User: Which surface does this minibinder cover on its target, a glyoxalase from a Rhodospirillaceae bacterium?

Target: MKRRLLRLKLDNSPRENAMIFQLSHVAIPVTDMTAMRRFYTKTLGFVVTDQKGEYPGETVFMSANPNEHHQVVLAANGGTVDTDAVLGHFAMRVGSLQELKRLRQRLIESDIGPLRCLSHGTTWSVYFRDPENTQIEILTDTPWHVAQPCGFEVDFDQPEEELIVKTEAHARTLPGFRPRADWSANHSAIIKNYS

Starting binder: GEPSVDELFDAMEAAYFRFKRAGGRSQELLDAFIDAAEAFFDRLVADDVPFNENYDRNMNYWLDDAYEVVGPEDQARLQAILDRAEELR

Modelled complex:
Amino acid sequence: MKRRLLRLKLDNSPRENAMIFQLSHVAIPVTDMTAMRRFYTKTLGFVVTDQKGEYPGETVFMSANPNEHHQVVLAANGGTVDTDAVLGHFAMRVGSLQELKRLRQRLIESDIGPLRCLSHGTTWSVYFRDPENTQIEILTDTPWHVAQPCGFEVDFDQPEEELIVKTEAHARTLPGFRPRADWSANHSAIIKNYS
Amino acid sequence: GEPSVDELFDAMEAAYFRFKRAGGRSQELLDAFIDAAEAFFDRLVADDVPFNENYDRNMNYWLDDAYEVVGPEDQARLQAILDRAEELR
Repeated sequence: MKRRLLRLKLDNSPRENAMIFQLSHVAIPVTDMTAMRRFYTKTLGFVVTDQKGEYPGETVFMSANPNEHHQVVLAANGGTVDTDAVLGHFAMRVGSLQELKRLRQRLIESDIGPLRCLSHGTTWSVYFRDPENTQIEILTDTPWHVAQPCGFEVDFDQPEEELIVKTEAHARTLPGFRPRADWSANHSAIIKNYS
Repeated sequence: GEPSVDELFDAMEAAYFRFKRAGGRSQELLDAFIDAAEAFFDRLVADDVPFNENYDRNMNYWLDDAYEVVGPEDQARLQAILDRAEELR
């Protein structure tokens, strides 16, 4: 007992909180949206949770996970996307806005850029490219849901409290605004039940 | 030729997302979505095609979302579609 507690206390506090990343979603560029929609929906059982553009869609958001609004995003070549659309990326979740701000600072100090910092209403997100030019999104959840796609630039240099207040104020003006917990409960129930 | 079951599903999905993009406030777009859902179910019955469980899952998601934004008379219409889905399961 004492040795287990000692080992836990030996995790150095300056480095004990290693950032934990969870895979969130991938965005896939597509040329045959109808075929790709059919594969993910009819064959694999993903639900189309949101869509931008006229059928077959410029951007199609899909999930088969009760805890994710989207796991797969299909993006048509040549389709018009709003300010938050990113073709060909994968996204990972971190645990807090504080961790996301710390990651952003680390990227700046490492001369990684350009960075695009925005909120999707449902998340705060930082976009950048890795050394082989793959688009990466690192995100954390807001307390809110809005219909997707949604995107607006945010100033991560603001104090966390001010960023949260400004994000909420804007999100409340957007379609589909509701507390994330309420949206998540409904989404989860439907995904799990298949009813 | 006449549309396949898959094409009728696609038309219903298109109608739903037109209604959703209009903010859920267009009666004409809601009517079009309901009509497309009925046409899809009518084809399943006419051709004796099983109701695909993944199509059922998607429709249930969309119908629930629509139900939350429409008034009581239209809620009753959407409930009738949900009831029909249950019968076809």

Expert: Its first and third helices cover the target's helix around Arg38, the strand and loop from Val47 to Glu54, and the helix around Ile190. All structures and mutational effects here come from computer prediction, not measurement. Each mutant is compared with the parent sequence, the best binder design so far.

User: What does p.Glu13Leu/p.Asn52Trp do? Glu13 forms a salt bridge with target Arg37, and Asn52 rests against target Lys42.

Expert: The predicted effect is strongly negative. Leu13 lies against target Val48 and Gln51, Trp52 finds no lasting partner, and the binder shifts. Leucine may suit polar Arg37 poorly, but either mutation could be responsible.

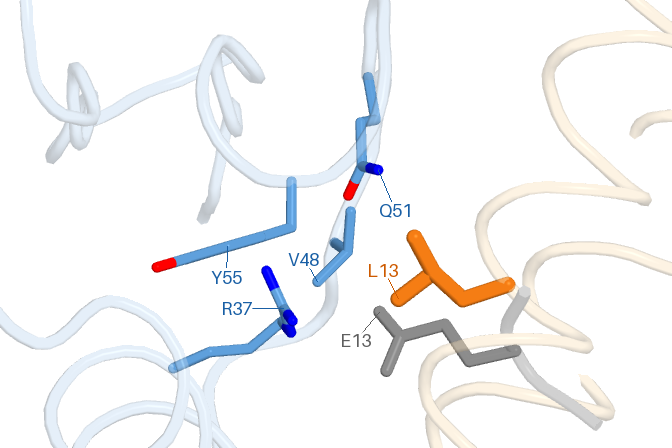
Binder p.Glu13Leu with target Arg37, Val48 and Gln51; the old side chain is gray, the new orange and the target's residues blue. Only one of the repeated predictions is pictured each time, with dashes for its possible hydrogen bonds; the discussion ignores those that don't recur across predictions.

User: And p.Arg21Leu/p.Asp56Ser? Arg21 bonds to the target's Gly53 backbone and Glu54, while Asp56 grazes target Tyr194.

Expert: This is expected to be a much weaker binder. Leu21 only skims that loop and Ser56 has no steady contact. Losing arginine's polar reach may matter.

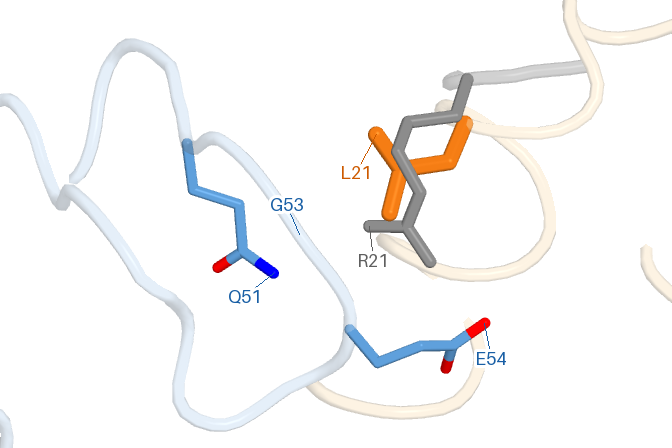
Binder p.Arg21Leu with target Gln51, Gly53 and Glu54.

User: In p.Asp6Glu/p.Arg89Glu, Asp6 starts out paired with target Arg38 and Lys42, and Arg89 with nothing.

Expert: The pair is expected to hurt badly. Glu6 keeps the salt bridges, though it and binder Asn52 stop nestling against Lys42, and Glu89 brushes target Tyr194. These small changes hardly explain the drop.

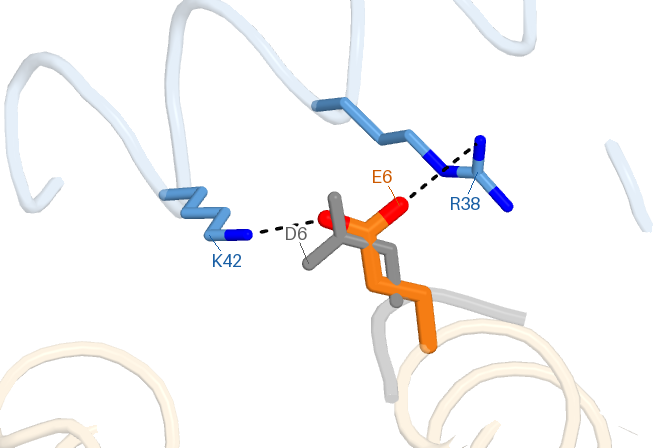
Binder p.Asp6Glu with target Arg38 and Lys42.

User: What about p.Tyr61Ala/p.Glu87Arg? Tyr61 sits among target Val47, Thr49, His187 and Ile190, hydrogen-bonding to His187. Glu87 has no target partner.

Expert: The predicted effect is large and negative. Ala61 scarcely reaches Val47, and binder Trp62 and Asp64 lose contacts too. Arg87 remains unengaged, so the missing ring is the likelier cause.

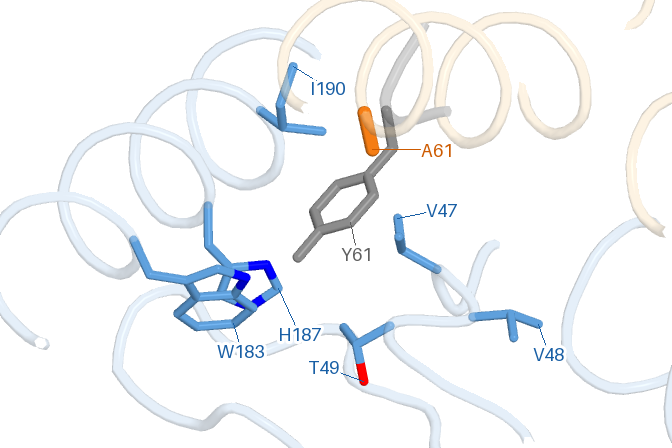
Binder p.Tyr61Ala with target Val47, Thr49, His187 and Ile190.

User: How does p.Tyr55Asp/p.Arg57Gln fare? Binder Tyr55 leans on target Lys42. Arg57 bonds to the target backbone at Gly45 and Ile191 and lies against Val47, Ile191 and Tyr194.

Expert: The predicted effect is about neutral. Gln57 stays against Val47 and Tyr194 without the backbone bonds, while Asp55 gains a salt bridge to Lys42, perhaps compensating. The parent sequence stays.

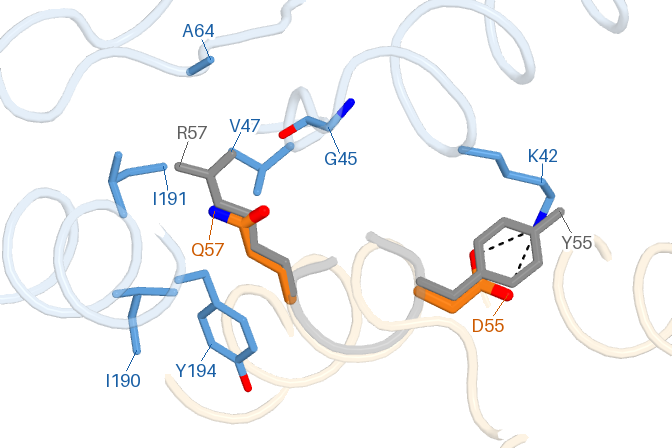
Binder p.Tyr55Asp/p.Arg57Gln with target Lys42, Gly45, Val47 and Tyr194.

User: And p.Tyr55Trp/p.Tyr61Phe, changing the rings beside target Lys42 and His187?

Expert: Expect a far weaker binder. Trp55 still meets Lys42, and Phe61 keeps its neighbours and adds target Trp183, but cannot hydrogen-bond to His187. The hydroxyl may matter, although binder Arg21 also loses its bonds.

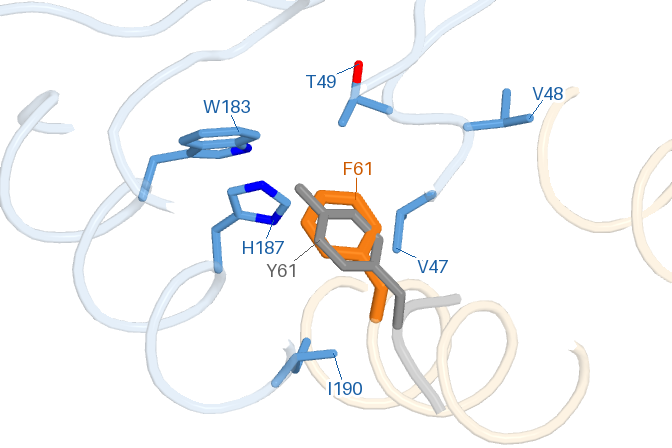
Binder p.Tyr61Phe with target Val47, Trp183, His187 and Ile190.

User: Take p.Asp6Asn/p.Asn60Leu. Asp6 bridges to target Arg38 and Lys42, and Asn60 just brushes target Ile190.

Expert: It is expected to hurt considerably. Leu60 settles against target Ile190 and Tyr194, but Asn6 hardly reaches its partners. Giving up salt bridges without snug contact in their place may be the cost.

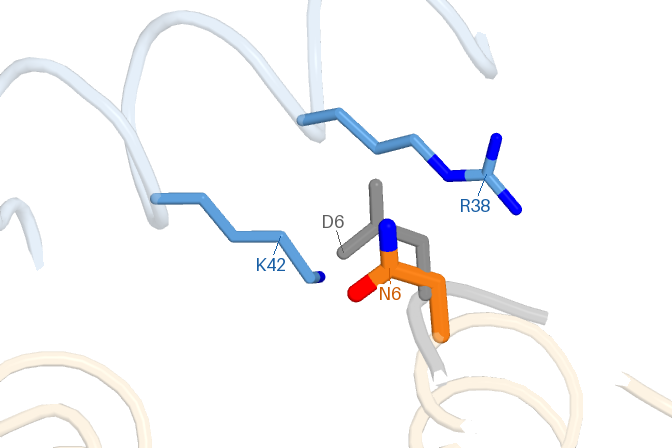
Binder p.Asp6Asn with target Arg38 and Lys42.

User: What of p.Arg57Leu/p.Asn58Tyr? Both original residues flank target Val47, with Arg57 bonding to the target backbone at Gly45 and Ile191, and Asn58 at Phe46 and Val48.

Expert: The predicted effect is severely negative, with no reliable placement of the binder. Since glutamine was tolerated at 57 in another pair, a bulky ring replacing Asn58's amide is a plausible culprit.

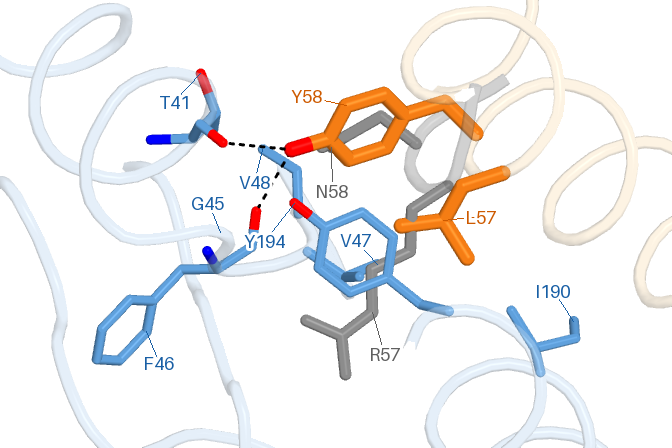
Binder p.Arg57Leu/p.Asn58Tyr with target Gly45, Phe46, Val47 and Val48.

User: And p.Lys20Arg/p.Asp56Ser? Lys20 bonds to the target's Thr49 backbone and Asp50, and Asp56 grazes target Tyr194.

Expert: A much weaker binder is expected. Neither new residue holds a contact, so keeping the charge at 20 does not preserve the salt bridge. Ser56 has now appeared in two poor mutants and may share the blame.

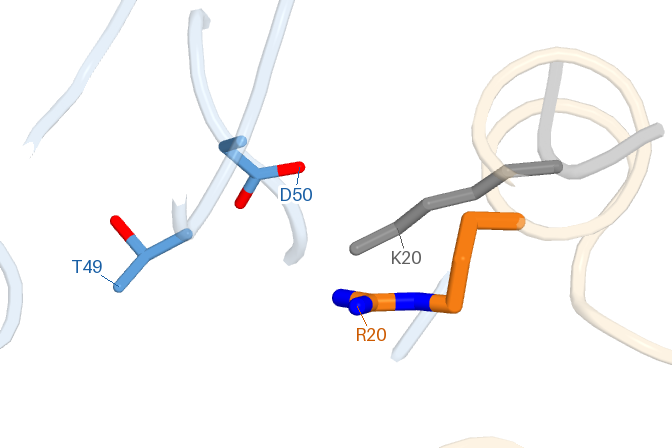
Binder p.Lys20Arg with target Thr49 and Asp50.

User: With p.Arg21Asn/p.Trp62Asp, what happens? Arg21 holds target Gly53 and Glu54, and Trp62 bonds to the target's Val48 backbone.

Expert: This is expected to hurt greatly, and the binding position becomes uncertain. Asparagine probably lacks arginine's reach, and aspartate cannot donate tryptophan's hydrogen bond.

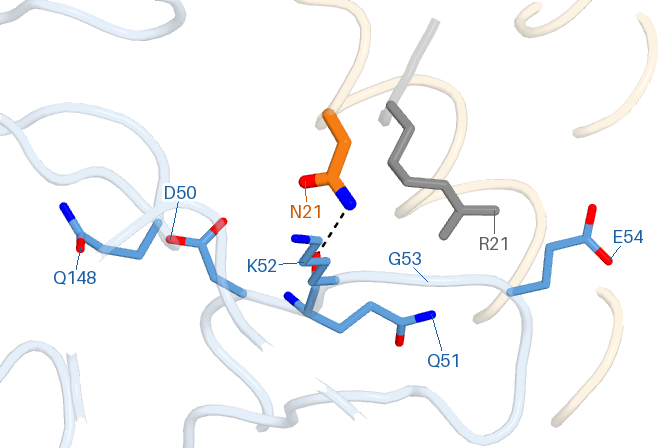
Binder p.Arg21Asn with target Lys52, Gly53 and Glu54.

User: How about p.Arg18Ala/p.Asn58His? Arg18 pairs with target Glu54, and Asn58 bonds to the target backbone at Phe46 and Val48.

Expert: The predicted effect is sharply negative. His58 keeps the Val48 bond and touches target Thr41 but loses the Phe46 bond. Ala18 touches nothing, and binder Arg21 also releases Glu54. Either set of losses could account for it.

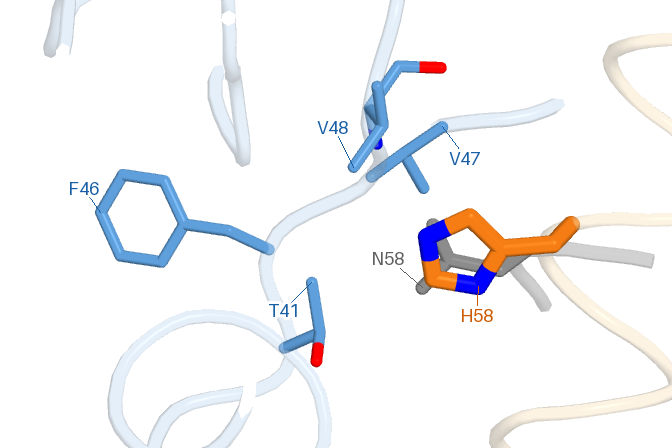
Binder p.Asn58His with target Thr41, Phe46, Val47 and Val48.

User: And p.Asp10Lys/p.Arg21Asn? Asp10 bonds to the target's Arg38 and Tyr55, and Arg21 to its Gly53 and Glu54.

Expert: It is expected to be a far weaker binder, with no dependable docked structure. Lys10 would bring positive charge near the target's arginines, though Asn21 also appeared in an earlier mutant that could not be placed.

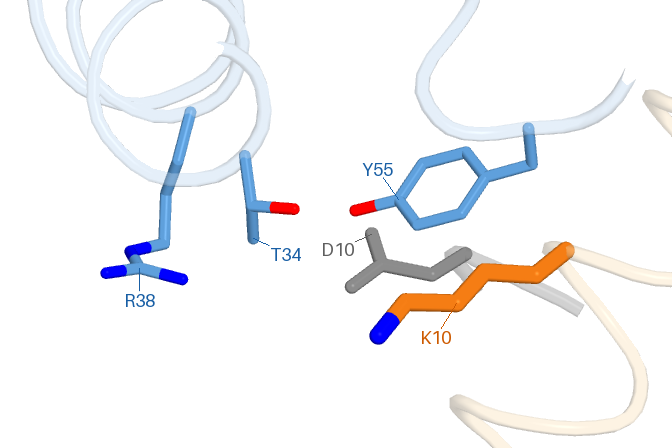
Binder p.Asp10Lys with target Thr34, Arg38 and Tyr55.

User: What does p.Asn52Asp/p.Tyr61Asp do? Asn52 touches target Lys42, and Tyr61 fills the space between target Val47 and His187.

Expert: The combination is expected to hurt substantially. Asp52 stays against Lys42, while Asp61 keeps target Val47 and Ile190 but loses Thr49 and His187. A short, charged side chain probably suits this partly hydrophobic site poorly.

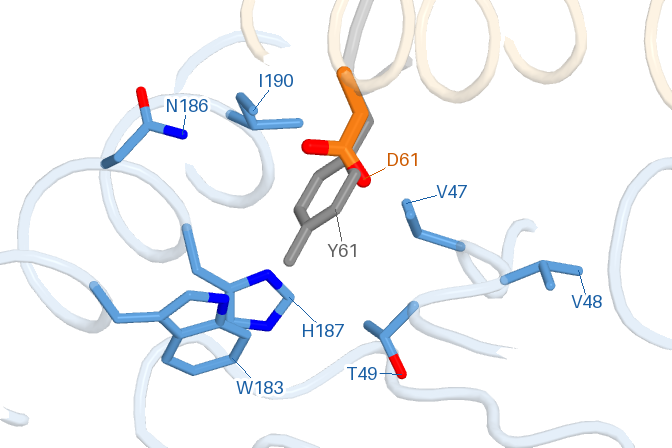
Binder p.Tyr61Asp with target Val47, Thr49, His187 and Ile190.

User: And p.Glu13Ser/p.Asn60Thr? Glu13 pairs with target Arg37, and Asn60 brushes target Ile190.

Expert: The predicted effect is positive, and this becomes the parent sequence. Ser13 hydrogen-bonds to target Arg37 and Gln51, and binder Asp10 gains a salt bridge to Arg37 while leaving target Tyr55. Thr60 has no steady contact. A small polar residue at 13 may let Asp10 approach, though neither mutation is tested alone.

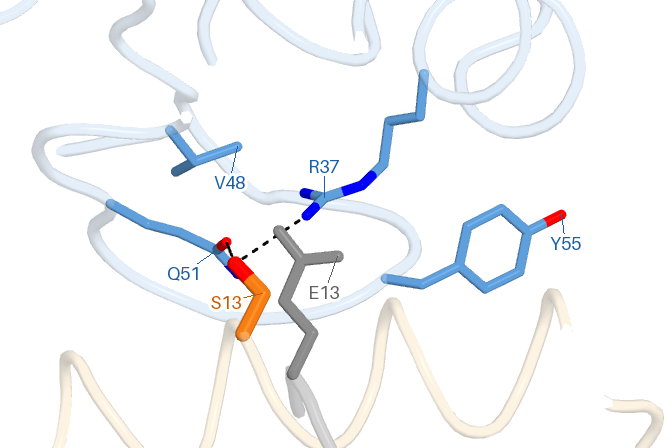
Binder p.Glu13Ser with target Arg37, Val48 and Gln51.

User: From there, what about p.Asp6Thr/p.Phe17Ala? Asp6 now lies against target Arg38 and bridges to Lys42, and Phe17 covers the target's strand from Val48 to Gln51.

Expert: A much weaker binder is expected. Ala17 retains only Gln51 and Thr6 barely reaches Arg38. Uncovering the strand is probably costly, and the loosened contact at 6 may add to it.

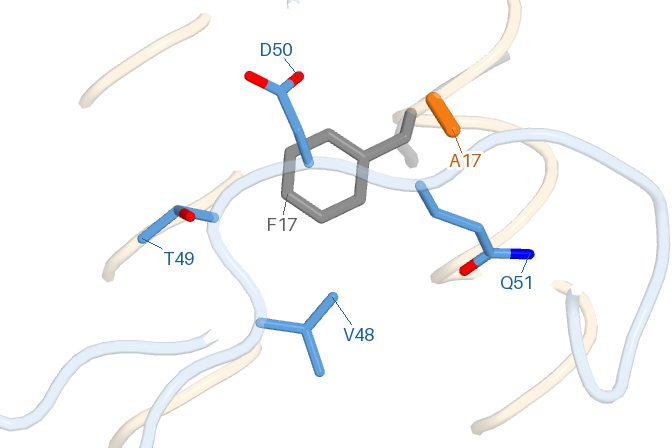
Binder p.Phe17Ala with target Val48, Thr49, Asp50 and Gln51.

User: And p.Asp6Ile/p.Asp64Asn? Asp6 meets target Arg38 and Lys42, and Asp64 rests on target Ile190.

Expert: This is expected to help, and both mutations are kept. Ile6 lies against Arg38 without the Lys42 salt bridge, and Asn64 stays on Ile190. Isoleucine may suit arginine's hydrocarbon stem, or a neutral residue may suit Ile190, but no new contact explains the gain.

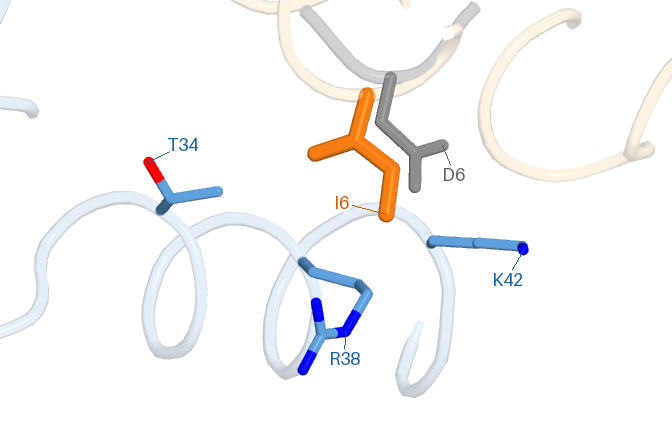
Binder p.Asp6Ile with target Thr34, Arg38 and Lys42.

User: Which design is best overall?

Expert: The one carrying p.Asp6Ile/p.Glu13Ser/p.Asn60Thr/p.Asp64Asn. It is expected to be a much stronger binder than the start, with a confidently predicted interface.

Final binder: GEPSVIELFDAMSAAYFRFKRAGGRSQELLDAFIDAAEAFFDRLVADDVPFNENYDRNMTYWLNDAYEVVGPEDQARLQAILDRAEELR

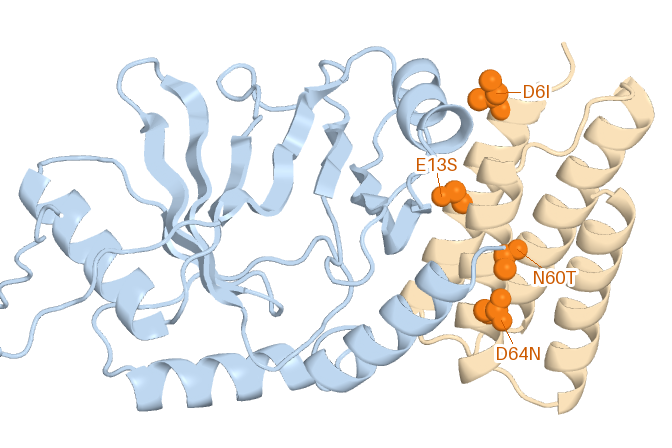
The final complex, with the target pale blue, the binder pale orange and side chains differing from the start as orange spheres.

User: So what does this target want from a binder?

Expert: The predictions favor aromatic cover for the target's strand, with binder Phe17 over Val48 to Gln51 and Tyr61 among Val47, Thr49 and Ile190, bonding to His187. Binder Asn58 and Trp62 supply hydrogen bonds to the target backbone at Phe46 and Val48.

Around target Arg37, they favor an acid at binder position 10 and a small polar residue at 13. Binder Arg18 pairs with target Glu54, and Arg21, which ends up near target Lys52, Gln148 and Pro175, seems worth keeping long and polar. Binder positions 6 and 64 need no charge, as isoleucine against target Arg38 and asparagine against Ile190 are favored together.

The predictions argue against shrinking the rings at binder positions 17, 61 and 62, dropping Tyr61's hydroxyl, enlarging Asn58 or reversing Asp10's charge. Since every mutant pairs two mutations, these single-position preferences remain inferences.